How does a small protein grip a surface where oily side chains sit right beside charged ones? This site on the AP complex subunit sigma, from Opisthokonta, mixes aromatic and aliphatic groups with acids and bases. Burying nonpolar surface generally pays, while taking water away from an unpartnered charge is costly.

The target sequence is: MIHFMLLFSRQGKLRLQKWYISHAFKQQKKIIRELTTLILSRKAKMCSFVEWKDMKIVYKRYASLYFCCAIDSSDNELLTLEIIHRYVELLDKYFGSVCELDIIFNFEKAYFILDELLIGGEVQETSKKAVLKSITSQDMLQEEETPQGIFEDQGLG

The starting design, an 87-residue minibinder, is: GPRLSLDEVFNAVKRLMGPRMTPEMAELLREVLEEFAEGDPNAEFVMRVRRVQANGEEFYRVKLYRIDKNGNVLKKMTFKFPIRVFQ

Co-folded model of the target and the binder:
């Protein structure tokens, strides 16, 4: 099972945290500090898997963000990496080329998308289409432009 | 469209967010813009802002283009945030 999911920047700034196994806040802060330090010190060519304490850490960088999962030592790290890829694909489909500012300004949606994929640290739904349908059924981002004149003055002509 | 500096982009986004922009959000926005500029003190940008709707809620969609002196797009970034004021 997945113990937690962390998203952090290249500078080590936390963007999202989801805990599936209970930890005290002081322990959560310690874990975040230790893992961001460990992962950010690794060179780009290093393996996306690292053993840490009694867990396996699976991480991947997408653009400016690091995605980090902790799993039981007996769990499949390749499957976990696929879960990370799936979450990135969902964010990308919803936001259209997702970037760090989308997460910062829309953290509730980022958490909602993760919760449609995982429950209790286990994969809930693997179909990308089914998850997108669930997240868009109430809150569909249909790009309908309102009168443009107010904002065109600040952008590309 | 006008060529903008990093500070002009920052101030434009800050105006669109208004009082919703916390000091923490402002620091994060500046960090992201500085990384997007890749340390070029002369970086120039074009910014396009549109209002878009989803399920009765409006968002500002910001498209940001980093450009060279010839007008070629070096990088682009798109992000969205709600227009509504939080209580």
């Amino acid at each position: 099972m997945i113990h937690f999911m962390l998203l952090f920047s290249r500078q080590g700034k936390l963007r999202l945290q989801k805990w599936y196994i209970s930890h005290a806040f002081k322990q959560q802060k310690k874990i975040i500090r230790e893992l961001t330090t460990l992962i950010l010190s690794r060179k780009a060519k290093m393996c996306s898997f690292v053993e840490w304490k009694d867990m396996k850490i699976v991480y991947k960088r997408y653009a400016s963000l690091y995605f980090c999962c902790a799993i039981d030592s007996s769990d499949n790290e390749l499957l976990t990496l696929e879960i990370i890829h799936r979450y990135v694909e969902l964010l990308d489909k919803y936001f259209g080329s997702v970037c760090e500012l989308d997460i910062i300004f829309n953290f509730e949606k980022a958490y909602f998308i993760l919760d449609e994929l995982l429950i209790g640290g286990e994969v809930q739904e693997t179909s990308k289409k089914a998850v997108l349908k669930s997240i868009t059924s109430q809150d569909m981002l249909q790009e309908e432009e309102t009168p443009q004149g107010i904002f065109e003055d600040q952008g590309l002509g | 469209g006008p060529r903008l500096s990093l500070d002009e982009v920052f101030n434009a986004v800050k105006r669109l967010m208004g009082p919703r922009m916390t000091p923490e959000m402002a620091e994060l926005l500046r960090e992201v813009l500085e990384e997007f500029a890749e340390g070029d003190p002369n970086a120039e940008f074009v910014m396009r802002v549109r209002r878009v709707q989803a399920n009765g809620e409006e968002f500002y969609r910001v498209k940001l283009y980093r450009i060279d002196k010839n007008g070629n797009v070096l990088k682009k970034m798109t992000f969205k945030f709600p227009i509504r004021v939080f209580q």

None of these binders has been made or assayed, so every structure and binding effect is a prediction. Each round mutates the template, the best binder so far, and is compared with it.

What do P2R and Q53R do to the starting design in round 1?

Prediction: The two designs are about level by the score. Neither has a reliable placement on the target, so no contacts can be assigned to the new arginines, one in a loop and one in strand 1. The template stays.

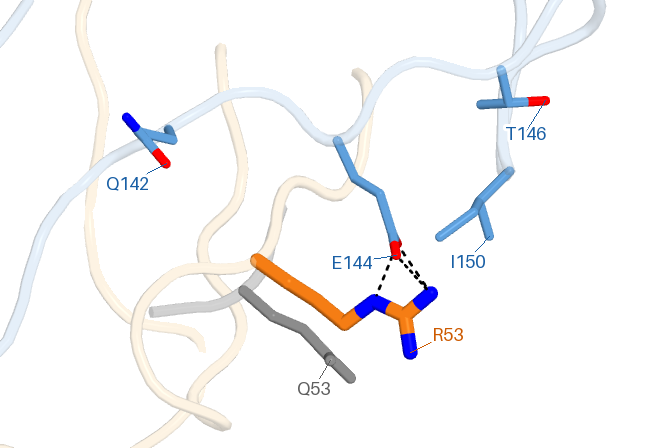
Q53R near target Q142, E144, T146 and I150, with the old side chain gray, the new one orange and target residues blue. Each close-up shows one of several predicted models, with close polar atoms joined by dashes; the text goes by what most predictions agree on, which may be fewer bonds.

What if round 2 pairs Q53R with P82I?

Prediction: The variant outperforms in silico, and both mutations enter the template. A defined pose appears, with binder R53 lying against target L141, their backbones hydrogen-bonded. In strand 3, I82 rests on target K109 and makes a backbone hydrogen bond to target N106. Replacing proline frees a backbone NH, which may help, although P82I is not tried alone.

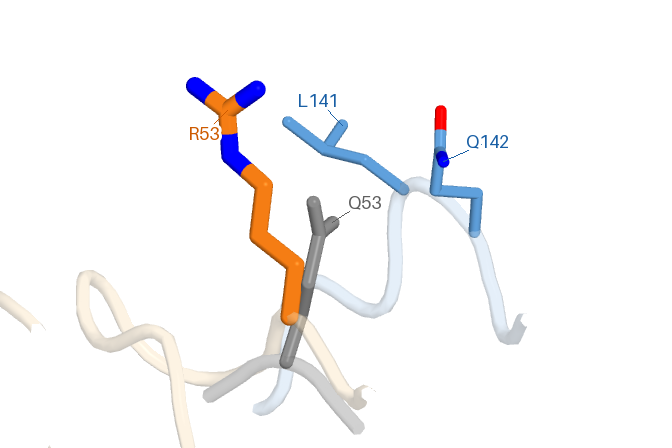
Q53R with target L141 and Q142, the old binder laid onto the new pose.

How does L28G, in helix 2, fare in round 3?

Prediction: It is far superior by the score and is carried forward. Binder L28 lies against target I104, whereas glycine only grazes target R15, L101 and I104. Binder M25 now reaches target I104 and F105, and binder E31 forms a salt bridge with target R15. Removing the leucine probably lets the rest of the helix settle closer.

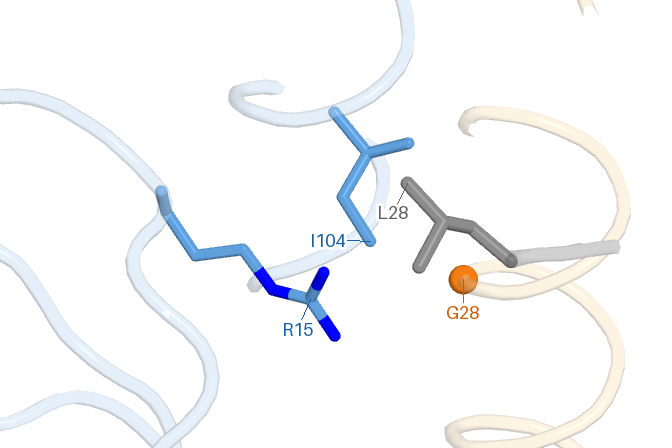
L28G beside target R15 and I104.

Do R53V and F79L change the ranking in round 4?

Prediction: Hardly at all, and the template is kept. In strand 3, L79 retains target L101 and trades target F105 for C99, suggesting that another hydrophobic side chain can serve. V53 lacks the arginine's backbone bond to target Q142. As the pose shifts, binder R61 gains a bond to the target F95 backbone, while the salt bridge from binder E57 to target K109 is among the losses.

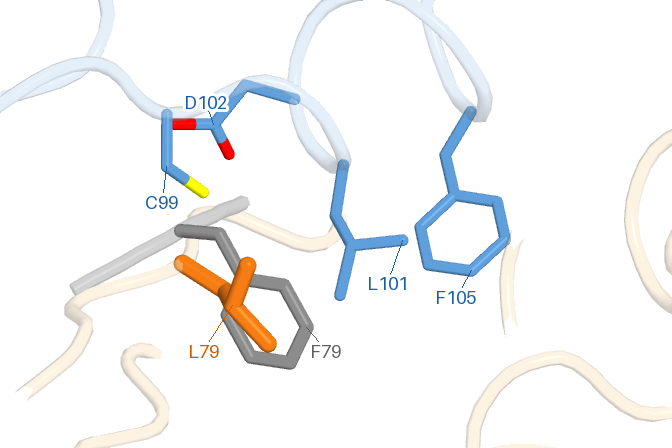
F79L among target C99, L101, D102 and F105.

What follows from G28Q and N55Y in round 5?

Prediction: The calculation disfavors the pair. Q28 puts a side chain back against target I104, possibly crowding the helix as leucine seems to. Loop residue Y55 leans on target S137 and L141 but gives up contact with target T136 and the backbone bond to S137. Either mutation could be responsible.

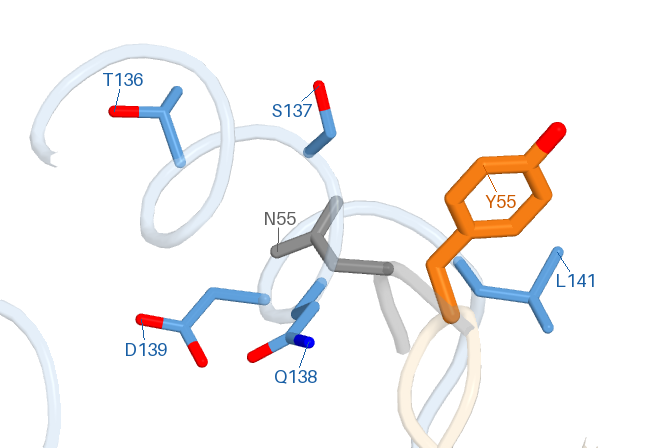
N55Y with target T136, S137, Q138, D139 and L141.

Where do R15W and E31P leave the binder in round 6?

Prediction: It is expected to be a weaker binder. W15 in helix 1 finds a contact with target Q154, but P31 loses the glutamate's salt bridges to target K13 and R15. Binder M25 also leaves target F107. Lost charge pairing and proline's tendency to distort helices are both plausible causes.

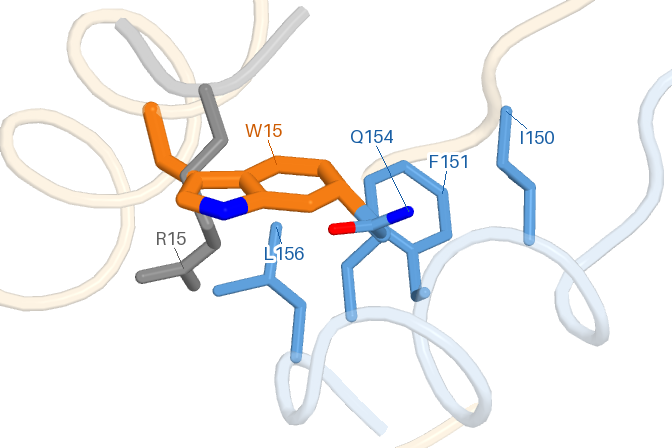
Binder R15W near target I150, F151, Q154 and L156.

How do M17E and V46I compare with the template in round 7?

Prediction: They underperform in silico. M17 in helix 1 sits against target F105, which glutamate only brushes, and a carboxylate is probably a poor cover for that nonpolar ring. Position 46 in strand 1 has no lasting contact either way. Binder P2 picks up target L156, but other contacts go, including binder R50 with target E145.

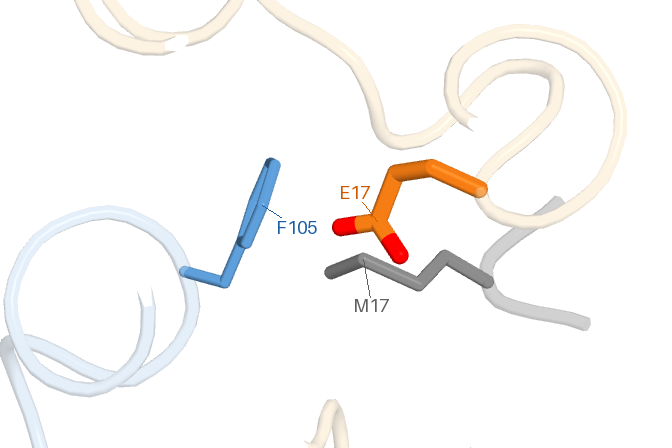
M17E beside target F105.

What is the effect of M21Y, V32K and I82L in round 8?

Prediction: The variant is far inferior by the score. K32 in helix 2 gains a salt bridge with target E100, but loop residue Y21 loses the methionine's hold on target F105. L82 keeps only its backbone bond to target N106. The pose moves, and binder M77 leaves target C99. The new charge pair apparently cannot repay the lost packing, though the cost cannot be divided among the mutations.

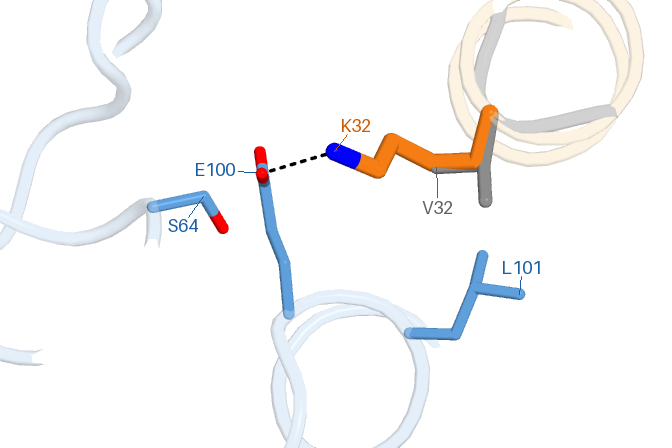
V32K with target S64, E100 and L101, the old binder laid onto the new pose.

What about L16F, V32E and R53V in round 9?

Prediction: This set is strongly disfavored by the calculation. E32 still touches target E100 and L101, but now places a negative charge beside that glutamate. F16 in helix 1 adds contact with target Q154, and V53 exchanges the backbone bond to target Q142 for packing against target L141. Since R53V is tolerated in round 4, repulsion at position 32 is a reasonable suspect, with L16F not excluded.

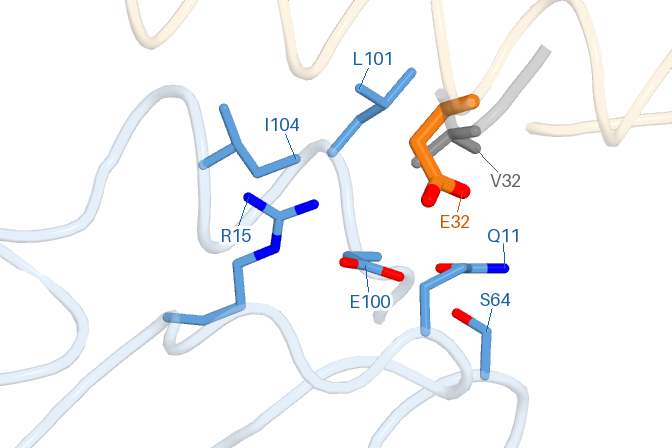
V32E among target Q11, R15, S64, E100, L101 and I104.

How does the design respond to R51E, A54D and Y65F in round 10?

Prediction: It performs about equally in silico, and the template stands. The new acids in strand 1 give up contacts with target E144 and L141, and the pose shifts. Position 65 in strand 2 has no stable target contact before or after. These strand 1 interactions appear dispensable.

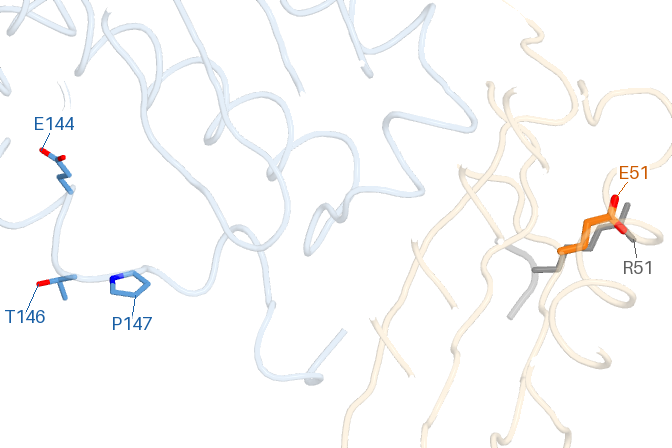
R51E near target E144, T146 and P147.

What do the histidines of N55H and K80H bring in round 11?

Prediction: The calculation shows no real preference, so neither is adopted. H55 exchanges target S137 for Y94, bonding to its backbone. In strand 3, H80 lets go of target Y94 and F95, adds a hydrogen bond to target D102 and keeps the backbone bonds to target D102 and N106. Those main-chain bonds need no particular side chain, which may explain the tolerance.

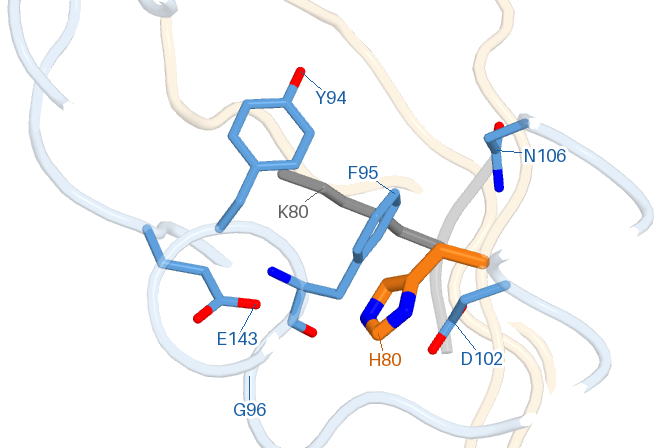
K80H with target Y94, F95, G96, D102, N106 and E143.

How do E35R and I82K rank in round 12?

Prediction: They are inferior by the score. In helix 2, E35 pairs with target R10 but sits near the like charge of target E100. R35 pairs with E100 and bonds to target Q11, yet loses target R10 and approaches the positive target R15. K82 scarcely reaches target N106, and binder E57 loses target Y94 and K109. The charge reversal may just exchange one repulsion for another, while the lysine may unsettle nearby contacts.

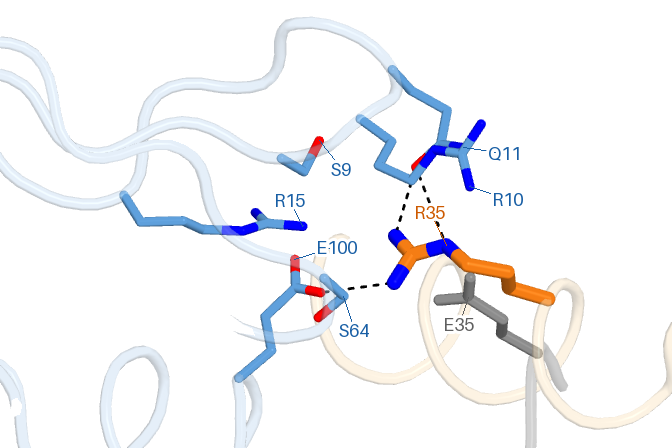
E35R among target S9, R10, Q11, R15, S64 and E100.

What happens with G1P, V73P and F81I in round 13?

Prediction: The calculation favors this variant, which becomes the template. Neither loop proline makes a lasting target contact, and I81 in strand 3 only skims target F105, which the phenylalanine rests against. In the shifted pose, binder R61 bonds to the target F95 backbone, while binder R53 and I82 lose their backbone bonds to the target. The contacts do not readily explain the gain.

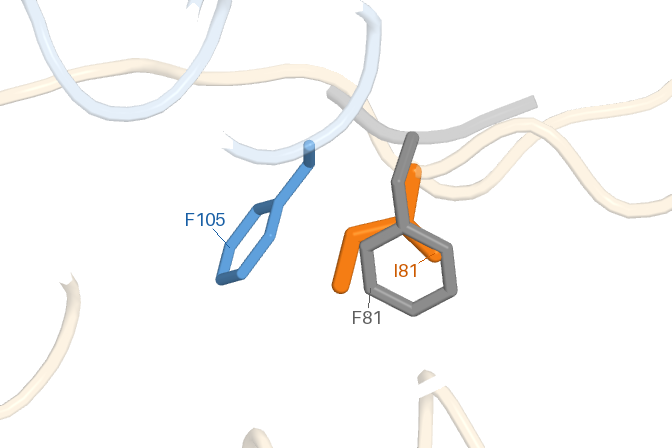
F81I beside target F105, the old binder laid onto the new pose.

Where do L29F, E57V and F79N take the design in round 14?

Prediction: A much weaker binder is expected. F29 in helix 2 keeps contact with target L101 and F105, but polar N79 loses both. In strand 2, V57 gives up packing and a hydrogen bond with target Y94 and meets target D139 instead. The pose shifts, and binder R61 loses its bond to target F95. Uncovering the hydrophobic patch probably contributes, as may the loss at Y94.

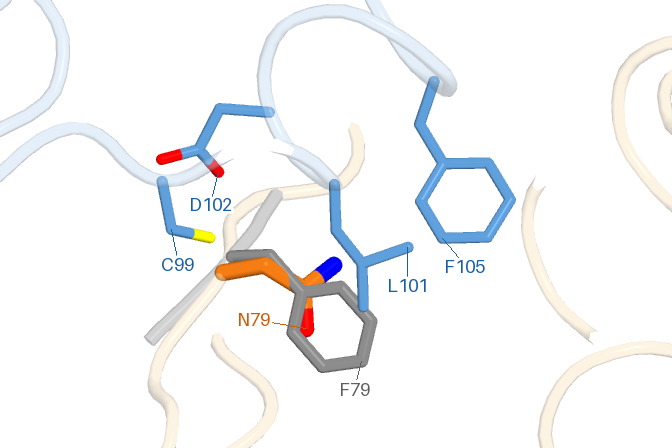
F79N with target C99, L101, D102 and F105.

What comes of M25E and F79T in round 15?

Prediction: The pair underperforms in silico. E25 stays against target I104 and F105 but loses F107. T79 keeps target L101 and hydrogen-bonds to target D102, but no longer reaches target F105. Binder M47 gains target L156. Both mutations put polar groups on a largely nonpolar surface, which likely costs more than the new contacts return.

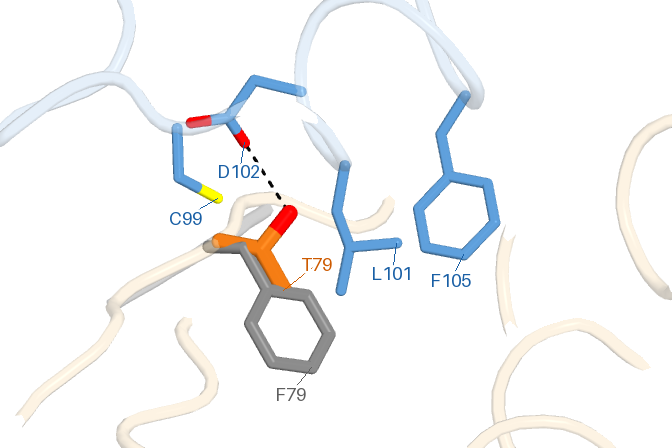
F79T with target C99, L101, D102 and F105.

The best design overall is the round 13 template, far superior to the start by the score. It carries G1P, L28G, Q53R, V73P, F81I and P82I, and its interface is modelled with confidence.

Its sequence is: PPRLSLDEVFNAVKRLMGPRMTPEMAEGLREVLEEFAEGDPNAEFVMRVRRVRANGEEFYRVKLYRIDKNGNPLKKMTFKIIIRVFQ

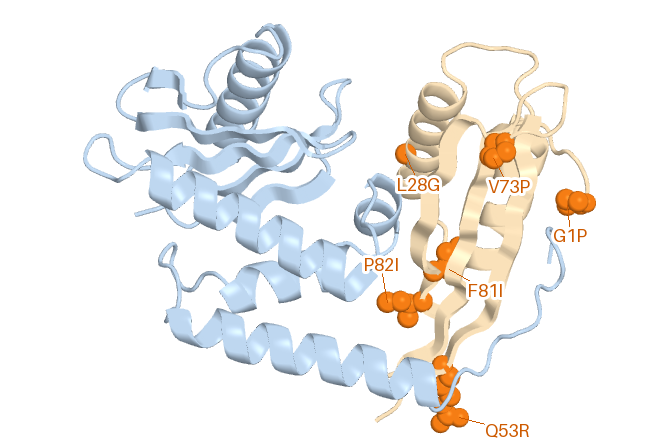
The final complex, with the target pale blue, the binder pale orange and side chains that differ from the start as orange spheres.

The predictions favor a hydrophobic cover over target L101, I104 and F105. Binder V13, M17, M21, M25, L29 and F79 gather around target F105, while binder V32 and M77 extend the cover over target L101. Position 79 appears to need a sizeable nonpolar side chain, such as phenylalanine or leucine. At position 28, glycine is the best residue tried, and its benefit is the only one isolated by a single mutation.

Around this core, the predictions favor matched polar partners. Binder E27, E31 and E35 pair with the basic patch of target K13, R15 and R10. Binder E57 and R61 hydrogen-bond to target Y94 and the F95 backbone, and position 80, as lysine or histidine, makes backbone bonds to target D102 and N106. The combined mutations suggest avoiding either charge at position 32, polar replacements at 17, 25 and 79, and proline at 31. An added salt bridge or hydrogen bond is no assurance of stronger predicted binding when nonpolar packing is lost along with it.